Target, a bacterial seryl-tRNA synthetase-like protein: MENNDRMKWEIVEHLGTISESKNHWTREVNIVSWNGREPKLDIRSWDPTHERMDRGSGTFTNEEAKTLSRILNEYYGGANK

Starting antibody Fv (heavy chain H: and light chain L:, each numbered sequentially; residues without a prefix are the target's): VH: QVQLVQSGAEVKKPGSSVKVSCKASGGSIFKKAISWVRQAPGQGLEWMGWILPVKDIANYAQKFQGRVIITADESSNTAYMELNSLKSEDTAVYYCAKAKEVTYTGGTPRVSLIFDIWGQGTMVTVSS VL: DIVLTQTPLSLPVSLGDQASISCRSSQSVVGSNGITYLHWYLQKPGQSPKLLIYKLSRRASGVPDRFSGSGSGTDFTLKISRVEAEDLGVYFCSQDTKGGTATFGAGTKLELK

Backbone model:
């Protein structure tokens, strides 16, 4: 229960899942608005019900980095504005 | 990548019920939203409802409210659609389909009804 | 409910033609977040539908760039710059603007002359 209960967030878009832990948290790439502010790219892990989150980013394995690269290219590459 | 495989074709009499299964492989459906969409012969697509197993909620199109029950079994990684009180106009191909995303405001889900993975379809024929 | 009206219902073409398919909505399909919740699917004969375009103009994975979606307000267009044989089938628009519910257009059949 870090400071999450006091913050308002809206995951405006879900771009993809990088990995899943053994306790079923997913490391995700999302577009998130914090406290009604402009939505921005956000990388962090979420519990299965999306009621709790970790502090974000950190280090990536090579396989996570390849997956992240694909997710970002799909969203920002080509025709996506 | 998730793949969806549906149960086989069914022939039913009016007034009966049908239950179609949709088994997923290549990933869990627990955190995904699974919809059911039908297509009568020669006709377009009609969304029926969805389930989001992780939140244990389902939502149904008004037309099917009271006749359709959508469930999921996490242990078998399978979603089900049961349609009751069948009529001849329920003759259709029934598809299961996975939502591309589920997003959240706080812990409240918004289920995207953009279907990036579809089952192969299940023909249900209702005739006397 | 938001009604989607597709025109034409049938579009005969020759291979290599440009094709345009219209989808009109009875209400705005733009969410308060600025996202346009208008999507396109192709259903080839004997197959399940496949996602082509989502959120107005975004191509799904593996969809060639000869497909483009555009529009604003209540008027939307899917364009195919050079029709290939694999593009034949029925095209559906769909929307999920109000969250948790969806409707589809009636379809446009792209077929050879």
């Amino acid at each position: 229960m870090e400071n999450n209960d006091r913050m308002k967030w809206e995951i405006v878009e879900h771009l993809g899942t990088i990995s899943e832990s053994k306790n079923h948290w997913t490391r995700e790439v999302n577009i998130v608005s914090w406290n009604g502010r402009e939505p921005k790219l956000d990388i962090r892990s979420w519990d299965p019900t999306h009621e709790r989150m970790d502090r974000g980013s950190g280090t990536f394995t090579n396989e996570e980095a390849k997956t992240l690269s694909r997710i970002l290219n799909e969203y920002y590459g080509g025709a996506n504005k | 990548q998730v793949q969806l495989v549906q149960s086989g074709a069914e022939v039913k009499k009016p007034g009966s019920s049908v239950k179609v299964s949709c088994k997923a492989s290549g990933g869990s459906i627990f955190k995904k939203a699974i919809s059911w969409v039908r297509q009568a012969p020669g006709q377009g697509l009609e969304w029926m409802g969805w389930i989001l197993p992780v939140k244990d909620i389902a939502n149904y199109a008004q037309k099917f409210q009271g006749r359709v029950i959508i469930t999921a079994d996490e242990s078998s990684n399978t979603a089900y659609m049961e349609l009751n009180s069948l009529k001849s106009e329920d003759t259709a191909v029934y598809y299961c389909a996975k939502a591309k995303e589920v997003t959240y405001t706080g812990g409240t889900p918004r289920v995207s009804l953009i279907f990036d993975i579809w089952g192969q379809g299940t023909m249900v024929t209702v005739s006397s | 409910d938001i009604v989607l009206t597709q025109t034409p219902l049938s579009l005969p073409v020759s291979l290599g033609d440009q094709a345009s398919i219209s989808c009109r909505s009875s209400q705005s399909v733009v969410g308060s977040n600025g996202i346009t919740y208008l999507h396109w699917y192709l259903q080839k004969p004997g197959q399940s539908p496949k996602l082509l375009i989502y959120k107005l103009s975004r191509r799904a994975s593996g969809v060639p760039d000869r497909f483009s979606g555009s529009g604003s307000g209540t008027d939307f267009t899917l364009k195919i710059s050079r029709v290939e044989a694999e593009d034949l089938g029925v095209y559906f628009c769909s929307q999920d603007t109000k969250g948790g519910t969806a409707t589809f257009g009636a379809g446009t059949k792209l077929e050879l002359k």

All structures and outcomes here were computed from models of the binding interface, and none was measured.

The first round changed H:tyrosine 104 to asparagine, H:glycine 107 to alanine and L:arginine 58 to lysine, and ranked worse than its parent, the starting design. In the third heavy-chain loop (CDR-H3), H:Tyr104 had rested against target His50 and paired backbone to backbone with Ile11 in a target strand. Asparagine still hydrogen-bonded to Ile11 but traded His50 for Glu10. H:Ala107 gained a backbone bond to Trp9, and L:Lys58 kept the salt bridge to Glu13. However, the antibody shifted and H:Thr103 came away from Ile11 and Glu13, which may have outweighed the gains.

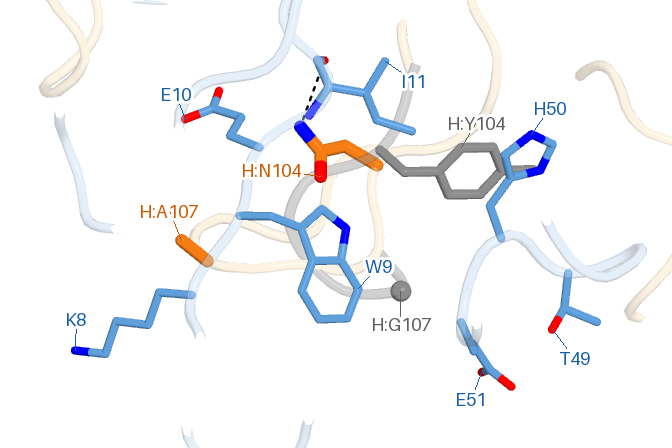
H:tyrosine 104 to asparagine and H:glycine 107 to alanine near target Trp9, Glu10, Ile11 and His50, with old side chains gray, new ones orange and the target blue. Dashes in these pictures mark polar contacts in a single prediction; some don't hold up in repeat predictions, and the text doesn't count them.

Combining H:tyrosine 104 to asparagine with L:isoleucine 35 to threonine and L:arginine 58 to isoleucine was predicted to impair binding severely. The complex could not be modelled reliably. Both light-chain residues had contacted Glu13, and isoleucine cannot replace arginine's salt bridge, so weaker support for that glutamate is one possible cause.

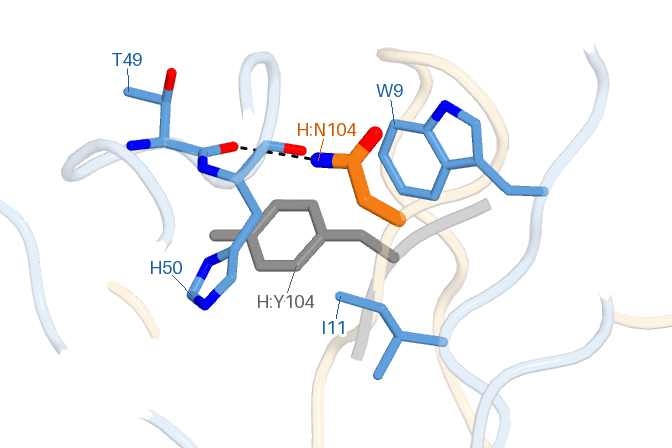
H:tyrosine 104 to asparagine, with target Trp9, Ile11 and His50.

With H:glycine 106 to alanine and L:isoleucine 35 to asparagine, the design ranked far worse, again without a dependable model. The glycine's backbone had hydrogen-bonded to Trp9, and the isoleucine had leaned on Glu13. Either site could have been responsible.

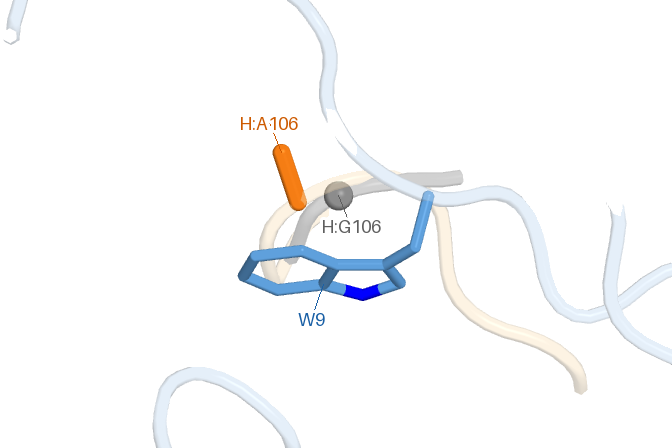
H:glycine 106 to alanine beside target Trp9.

Changing H:proline 53 to glutamate and H:glycine 106 to proline left the ranking about level. Position H:53 made no lasting contact either way. H:Pro106, which has no backbone NH to donate, lost the hydrogen bonds to Trp9 but lay against it, as H:Tyr104 now did too. Nonpolar contact apparently made up for the bonds, and glycine was evidently not essential here.

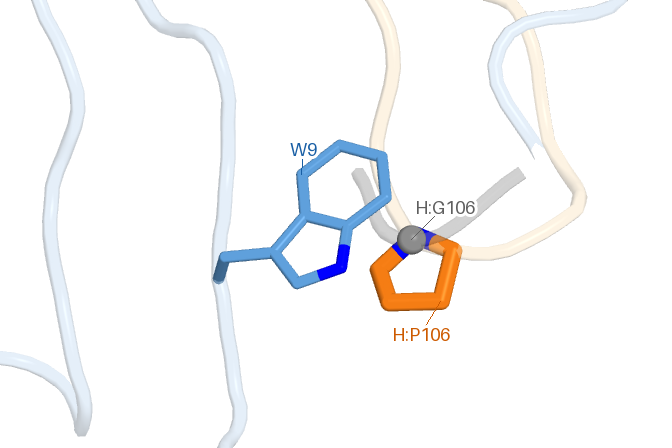
H:glycine 106 to proline beside target Trp9.

The next round, H:lysine 55 to glutamate with H:tyrosine 104 to histidine, was predicted to impair binding. In CDR-H2, the lysine had formed a salt bridge with Glu51 and a hydrogen bond to the Thr49 backbone. Glutamate lost both and brought a negative charge to an acidic loop. Histidine preserved the contacts with Ile11 and His50, making the charge reversal the likelier cause.

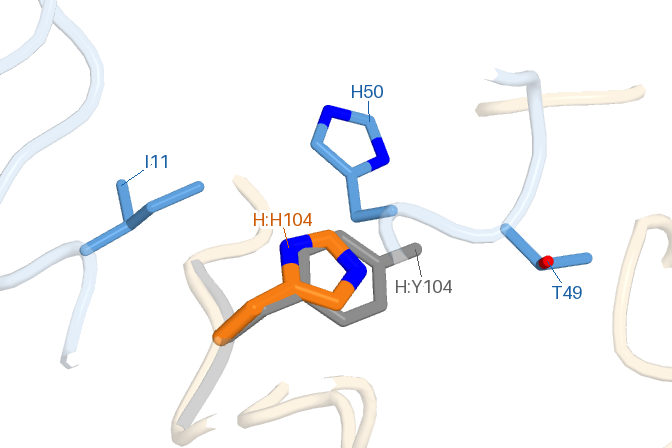
H:tyrosine 104 to histidine, with target Ile11, Thr49 and His50.

H:valine 54 to serine together with H:glycine 106 to glutamine ranked better. Serine gave up most of valine's contact with Pro48. Glutamine kept the backbone pairing with Trp9, and its long, neutral side chain added hydrogen bonding there while lying along Lys8 and Trp9. In CDR-H1, H:Phe30 reached His24, and H:Lys31 exchanged its Glu20 salt bridge for bonds to Thr26 and the Trp46 backbone. Glutamine seemed the likelier contributor, though it was not tested alone. This design became the parent.

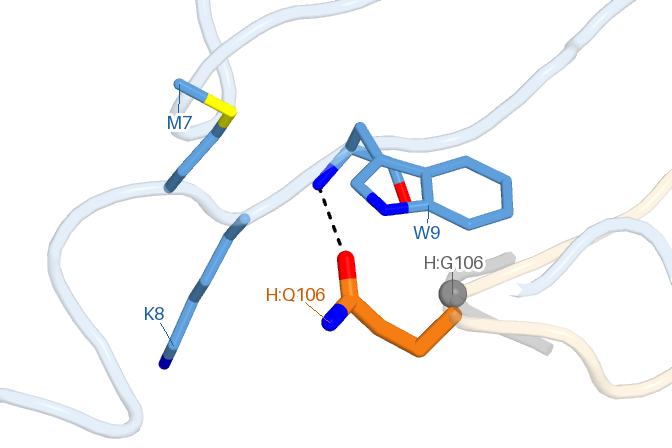
H:glycine 106 to glutamine, with target Met7, Lys8 and Trp9.

Changing H:phenylalanine 30 to tyrosine, H:tyrosine 104 to histidine and L:tyrosine 54 to asparagine gave a worse ranking. H:Tyr30 added contact with Pro48, and L:Asn54 bonded to Glu74. But where H:Tyr104 had touched Trp9, Ile11 and His50, the smaller histidine kept only His50 and lost the backbone pairing. H:Lys55 also lost its bridge to Glu51. These losses plausibly outweighed the new contacts.

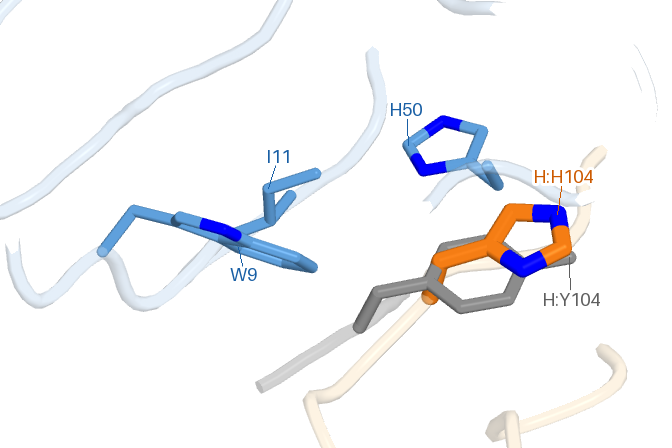
H:tyrosine 104 to histidine, with target Trp9, Ile11 and His50.

A large drop in predicted binding followed H:threonine 103 to valine with L:glycine 99 to serine. Valine, similar in shape to threonine but nonpolar, kept Ile11 and Glu13 and added Val12. Position L:99, in CDR-L3, stayed clear of the target. The contacts did not explain the drop.

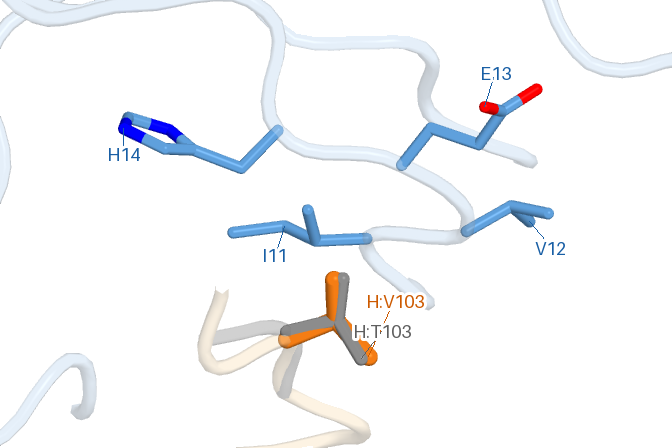
H:threonine 103 to valine, with target Ile11, Val12 and Glu13.

H:alanine 58 to threonine plus H:threonine 105 to arginine ranked far worse. Arginine kept threonine's contact with Glu10 and added a salt bridge, while H:58 stayed off the target. Elsewhere, H:Phe30, H:Lys31 and the framework residue H:Glu74 all lost contact with His24. Releasing that histidine may have cost more than the bridge supplied.

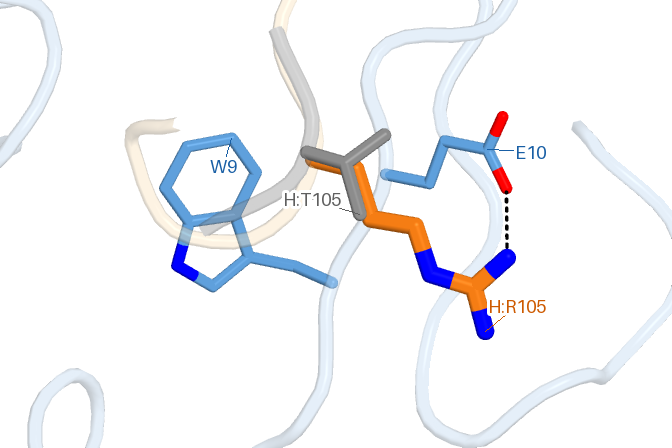
H:threonine 105 to arginine, with target Trp9 and Glu10.

H:threonine 103 to valine, this time paired with H:serine 112 to asparagine, was predicted to improve binding. Valine again covered Ile11, Val12 and Glu13, a stretch whose hydrophobic residues should suit it. Neither residue at H:112 held a contact. Since the same valine contacts had accompanied a large drop before, the partner change appeared to matter, perhaps through loop shape. Both changes were carried forward.

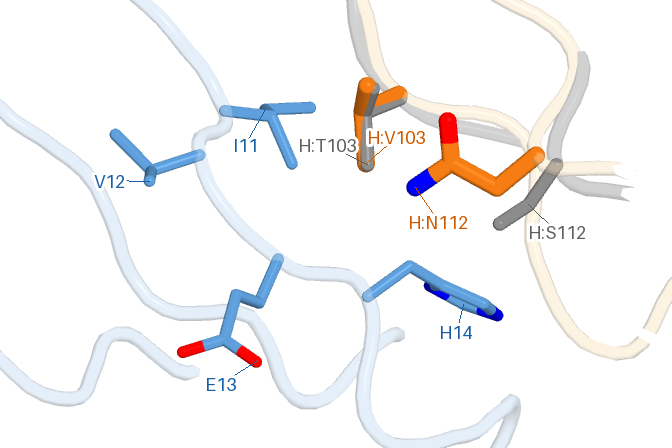
H:threonine 103 to valine and H:serine 112 to asparagine, with target Ile11, Val12 and Glu13.

The design with H:threonine 105 to arginine, H:leucine 113 to proline and L:glycine 99 to serine ranked better. Arginine lay against Glu10 as threonine had, this time without a salt bridge. The other two positions did not engage the target, and L:Arg59 lost a backbone bond to Asn80. The contacts left the gain unexplained, although proline might have stiffened CDR-H3. All three changes entered the parent, including two seen earlier in poorly ranked combinations.

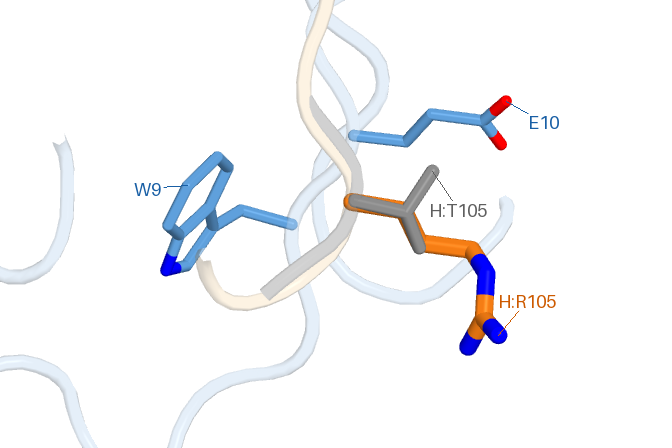
H:threonine 105 to arginine, with target Trp9 and Glu10.

Changing L:tyrosine 54 to aspartate, L:arginine 58 to asparagine and L:arginine 59 to asparagine was predicted to impair binding greatly. L:Tyr54, a framework residue next to CDR-L2, had hydrogen-bonded to Glu74, and L:Arg58 had bridged to Glu13. None of the replacements held the target, and the salt bridge from H:Lys100 to Glu74 also disappeared. Removing two positive charges and adding a negative one probably suited these glutamates poorly.

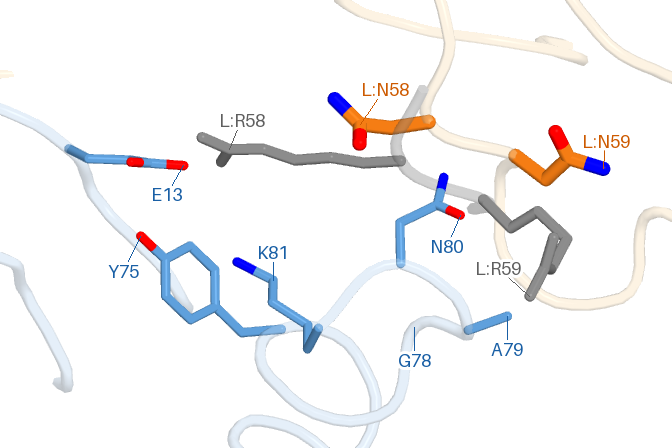
L:arginine 58 to asparagine and L:arginine 59 to asparagine, with target Glu13, Tyr75, Asn80 and Lys81.

H:lysine 31 to asparagine, H:valine 103 to tryptophan and L:isoleucine 35 to glutamate together ranked far worse and yielded no trustworthy model. The lysine had bonded to Thr26 and to the backbones of His24, Trp46 and Asp47, a network that short asparagine would struggle to reach. Tryptophan may also have crowded the strand, and L:Glu35 may have repelled Glu13.

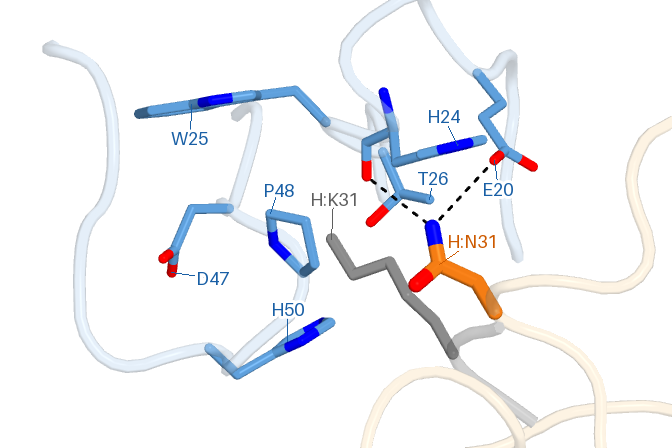
H:lysine 31 to asparagine, with target His24, Thr26, Asp47 and Pro48.

Predicted binding fell sharply with H:valine 103 to aspartate and L:arginine 59 to tyrosine. Aspartate kept valine's contacts and bonded to the His14 backbone, but H:Glu101 lost its own bond there and H:Tyr104 lost its packing against Ile11. L:Tyr59, replacing a side chain that only grazed the target, reached Lys81. A carboxylate beside hydrophobic Ile11 and acidic Glu13 was the more likely problem.

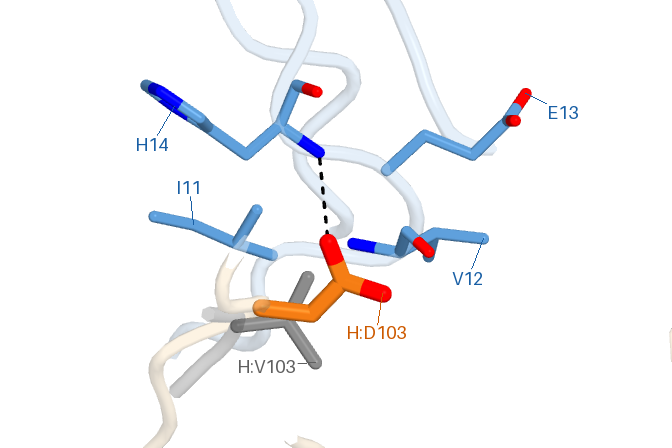
H:valine 103 to aspartate, with target Ile11, Glu13 and His14.

The round with H:phenylalanine 30 to tyrosine, H:lysine 31 to asparagine and H:glutamine 106 to lysine ranked far worse. Tyrosine matched phenylalanine's contacts with His24 and Pro48. H:Asn31, however, lost all of lysine's hydrogen bonds and touched only Pro48. H:Lys106 merely brushed Met7 and Trp9, both of which glutamine had bonded. Losing two networks at once probably explained the result.

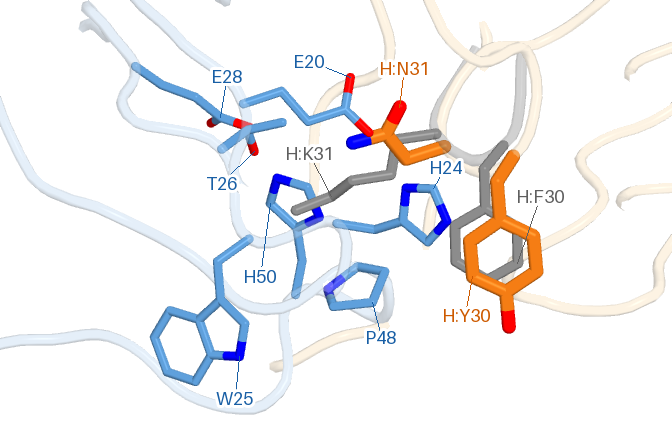
H:lysine 31 to asparagine and H:phenylalanine 30 to tyrosine, with target His24, Thr26, Pro48 and His50.

H:valine 103 to histidine with H:glutamine 106 to threonine was predicted to impair binding markedly. Histidine replaced valine's snug fit against Ile11 and Glu13 with hydrogen bonds to the Ile11 and Val12 backbones. Threonine kept the bonds to Trp9 but no longer lay against it or reached Met7. H:Phe30 and H:Lys31 also lost their packing on His24. Polar bonds apparently did not compensate for the lost surface contact.

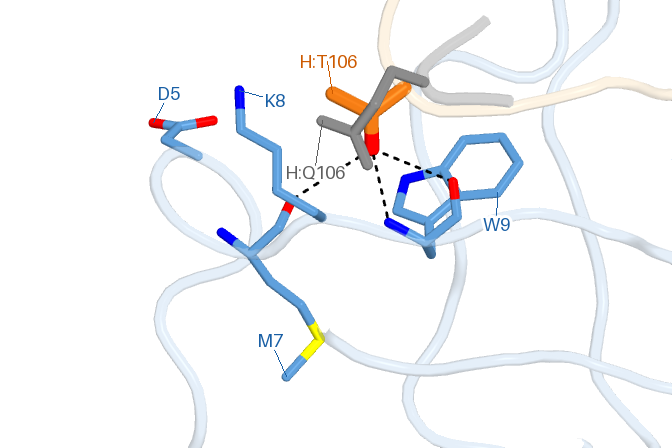
H:glutamine 106 to threonine, with target Met7, Lys8 and Trp9.

Changing L:tyrosine 54 to leucine and L:serine 61 to threonine made little difference to the ranking. Leucine could not keep tyrosine's hydrogen bond to Glu74 in the target helix, but threonine formed one where serine had hardly made contact. One hydroxyl seemed to stand in for the other. The parent was retained.

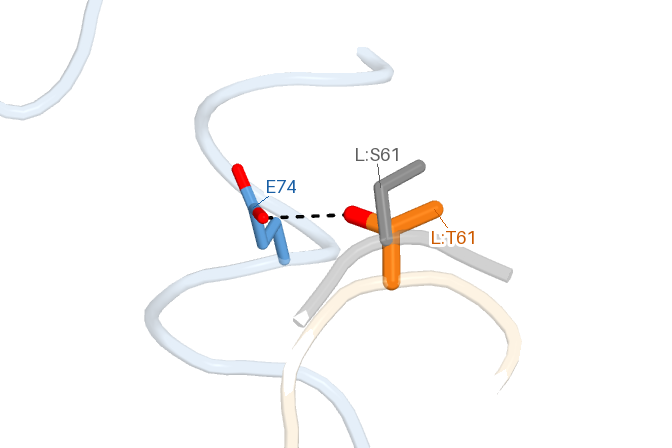
L:serine 61 to threonine beside target Glu74.

H:valine 103 to lysine, L:tyrosine 54 to isoleucine and L:serine 57 to aspartate ranked far worse. Lysine traded Ile11 for Val12 and formed no salt bridge with neighboring Glu13. Glu74 lost both L:Tyr54 and H:Lys100, with no substitute this time, and L:Asp57 dropped serine's bond to Asn80. The damage was probably shared among these sites.

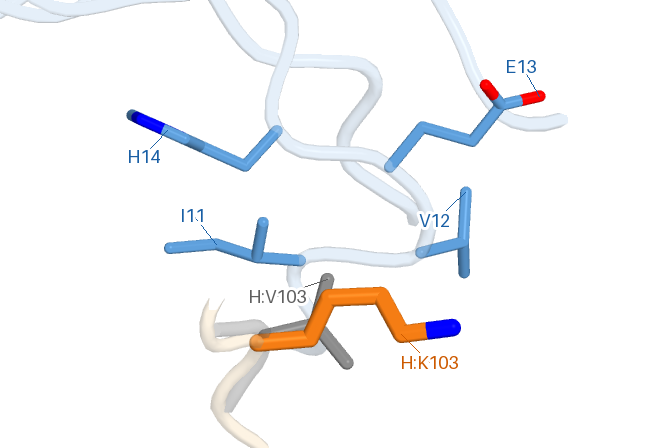
H:valine 103 to lysine, with target Ile11, Val12 and Glu13.

The best design ranked far better than the start and had a confidently modelled interface. It carried H:Ser54, H:Val103, H:Arg105, H:Gln106, H:Asn112, H:Pro113 and L:Ser99: VH: QVQLVQSGAEVKKPGSSVKVSCKASGGSIFKKAISWVRQAPGQGLEWMGWILPSKDIANYAQKFQGRVIITADESSNTAYMELNSLKSEDTAVYYCAKAKEVVYRQGTPRVNPIFDIWGQGTMVTVSS VL: DIVLTQTPLSLPVSLGDQASISCRSSQSVVGSNGITYLHWYLQKPGQSPKLLIYKLSRRASGVPDRFSGSGSGTDFTLKISRVEAEDLGVYFCSQDTKSGTATFGAGTKLELK

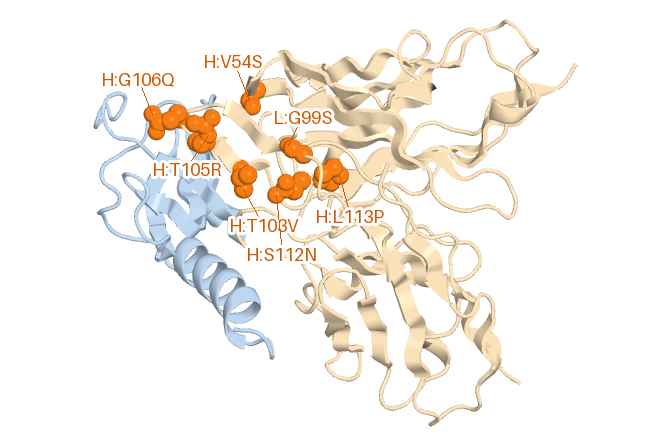
The final complex, with the target pale blue, the binder pale orange and the side chains that differ from the start as orange spheres.

Overall, the predictions favored a CDR-H3 paired with the target strand from Trp9 to His14. That meant a compact, uncharged residue such as valine at H:103, tyrosine at H:104 against Trp9, Ile11 and His50, and a long, neutral hydrogen-bonding side chain, glutamine, at H:106. Around this core, they favored H:Phe30 and the long, basic H:Lys31 near His24, and nonpolar L:Ile35 against Glu13. Positive charges faced the target's glutamates: H:Lys55 at Glu51, H:Lys100 at Glu74, and L:Lys55 and L:Arg58 at Glu13. A hydroxyl at L:54 or L:61 also served Glu74.

The models disfavored designs with bulky or charged residues at H:103, smaller rings or amides at H:104, a shortened H:31, or new acids near the target's glutamates. Because changes always came in groups, these preferences remained inferences, and those for H:Val103 and H:Arg105 depended on the accompanying changes.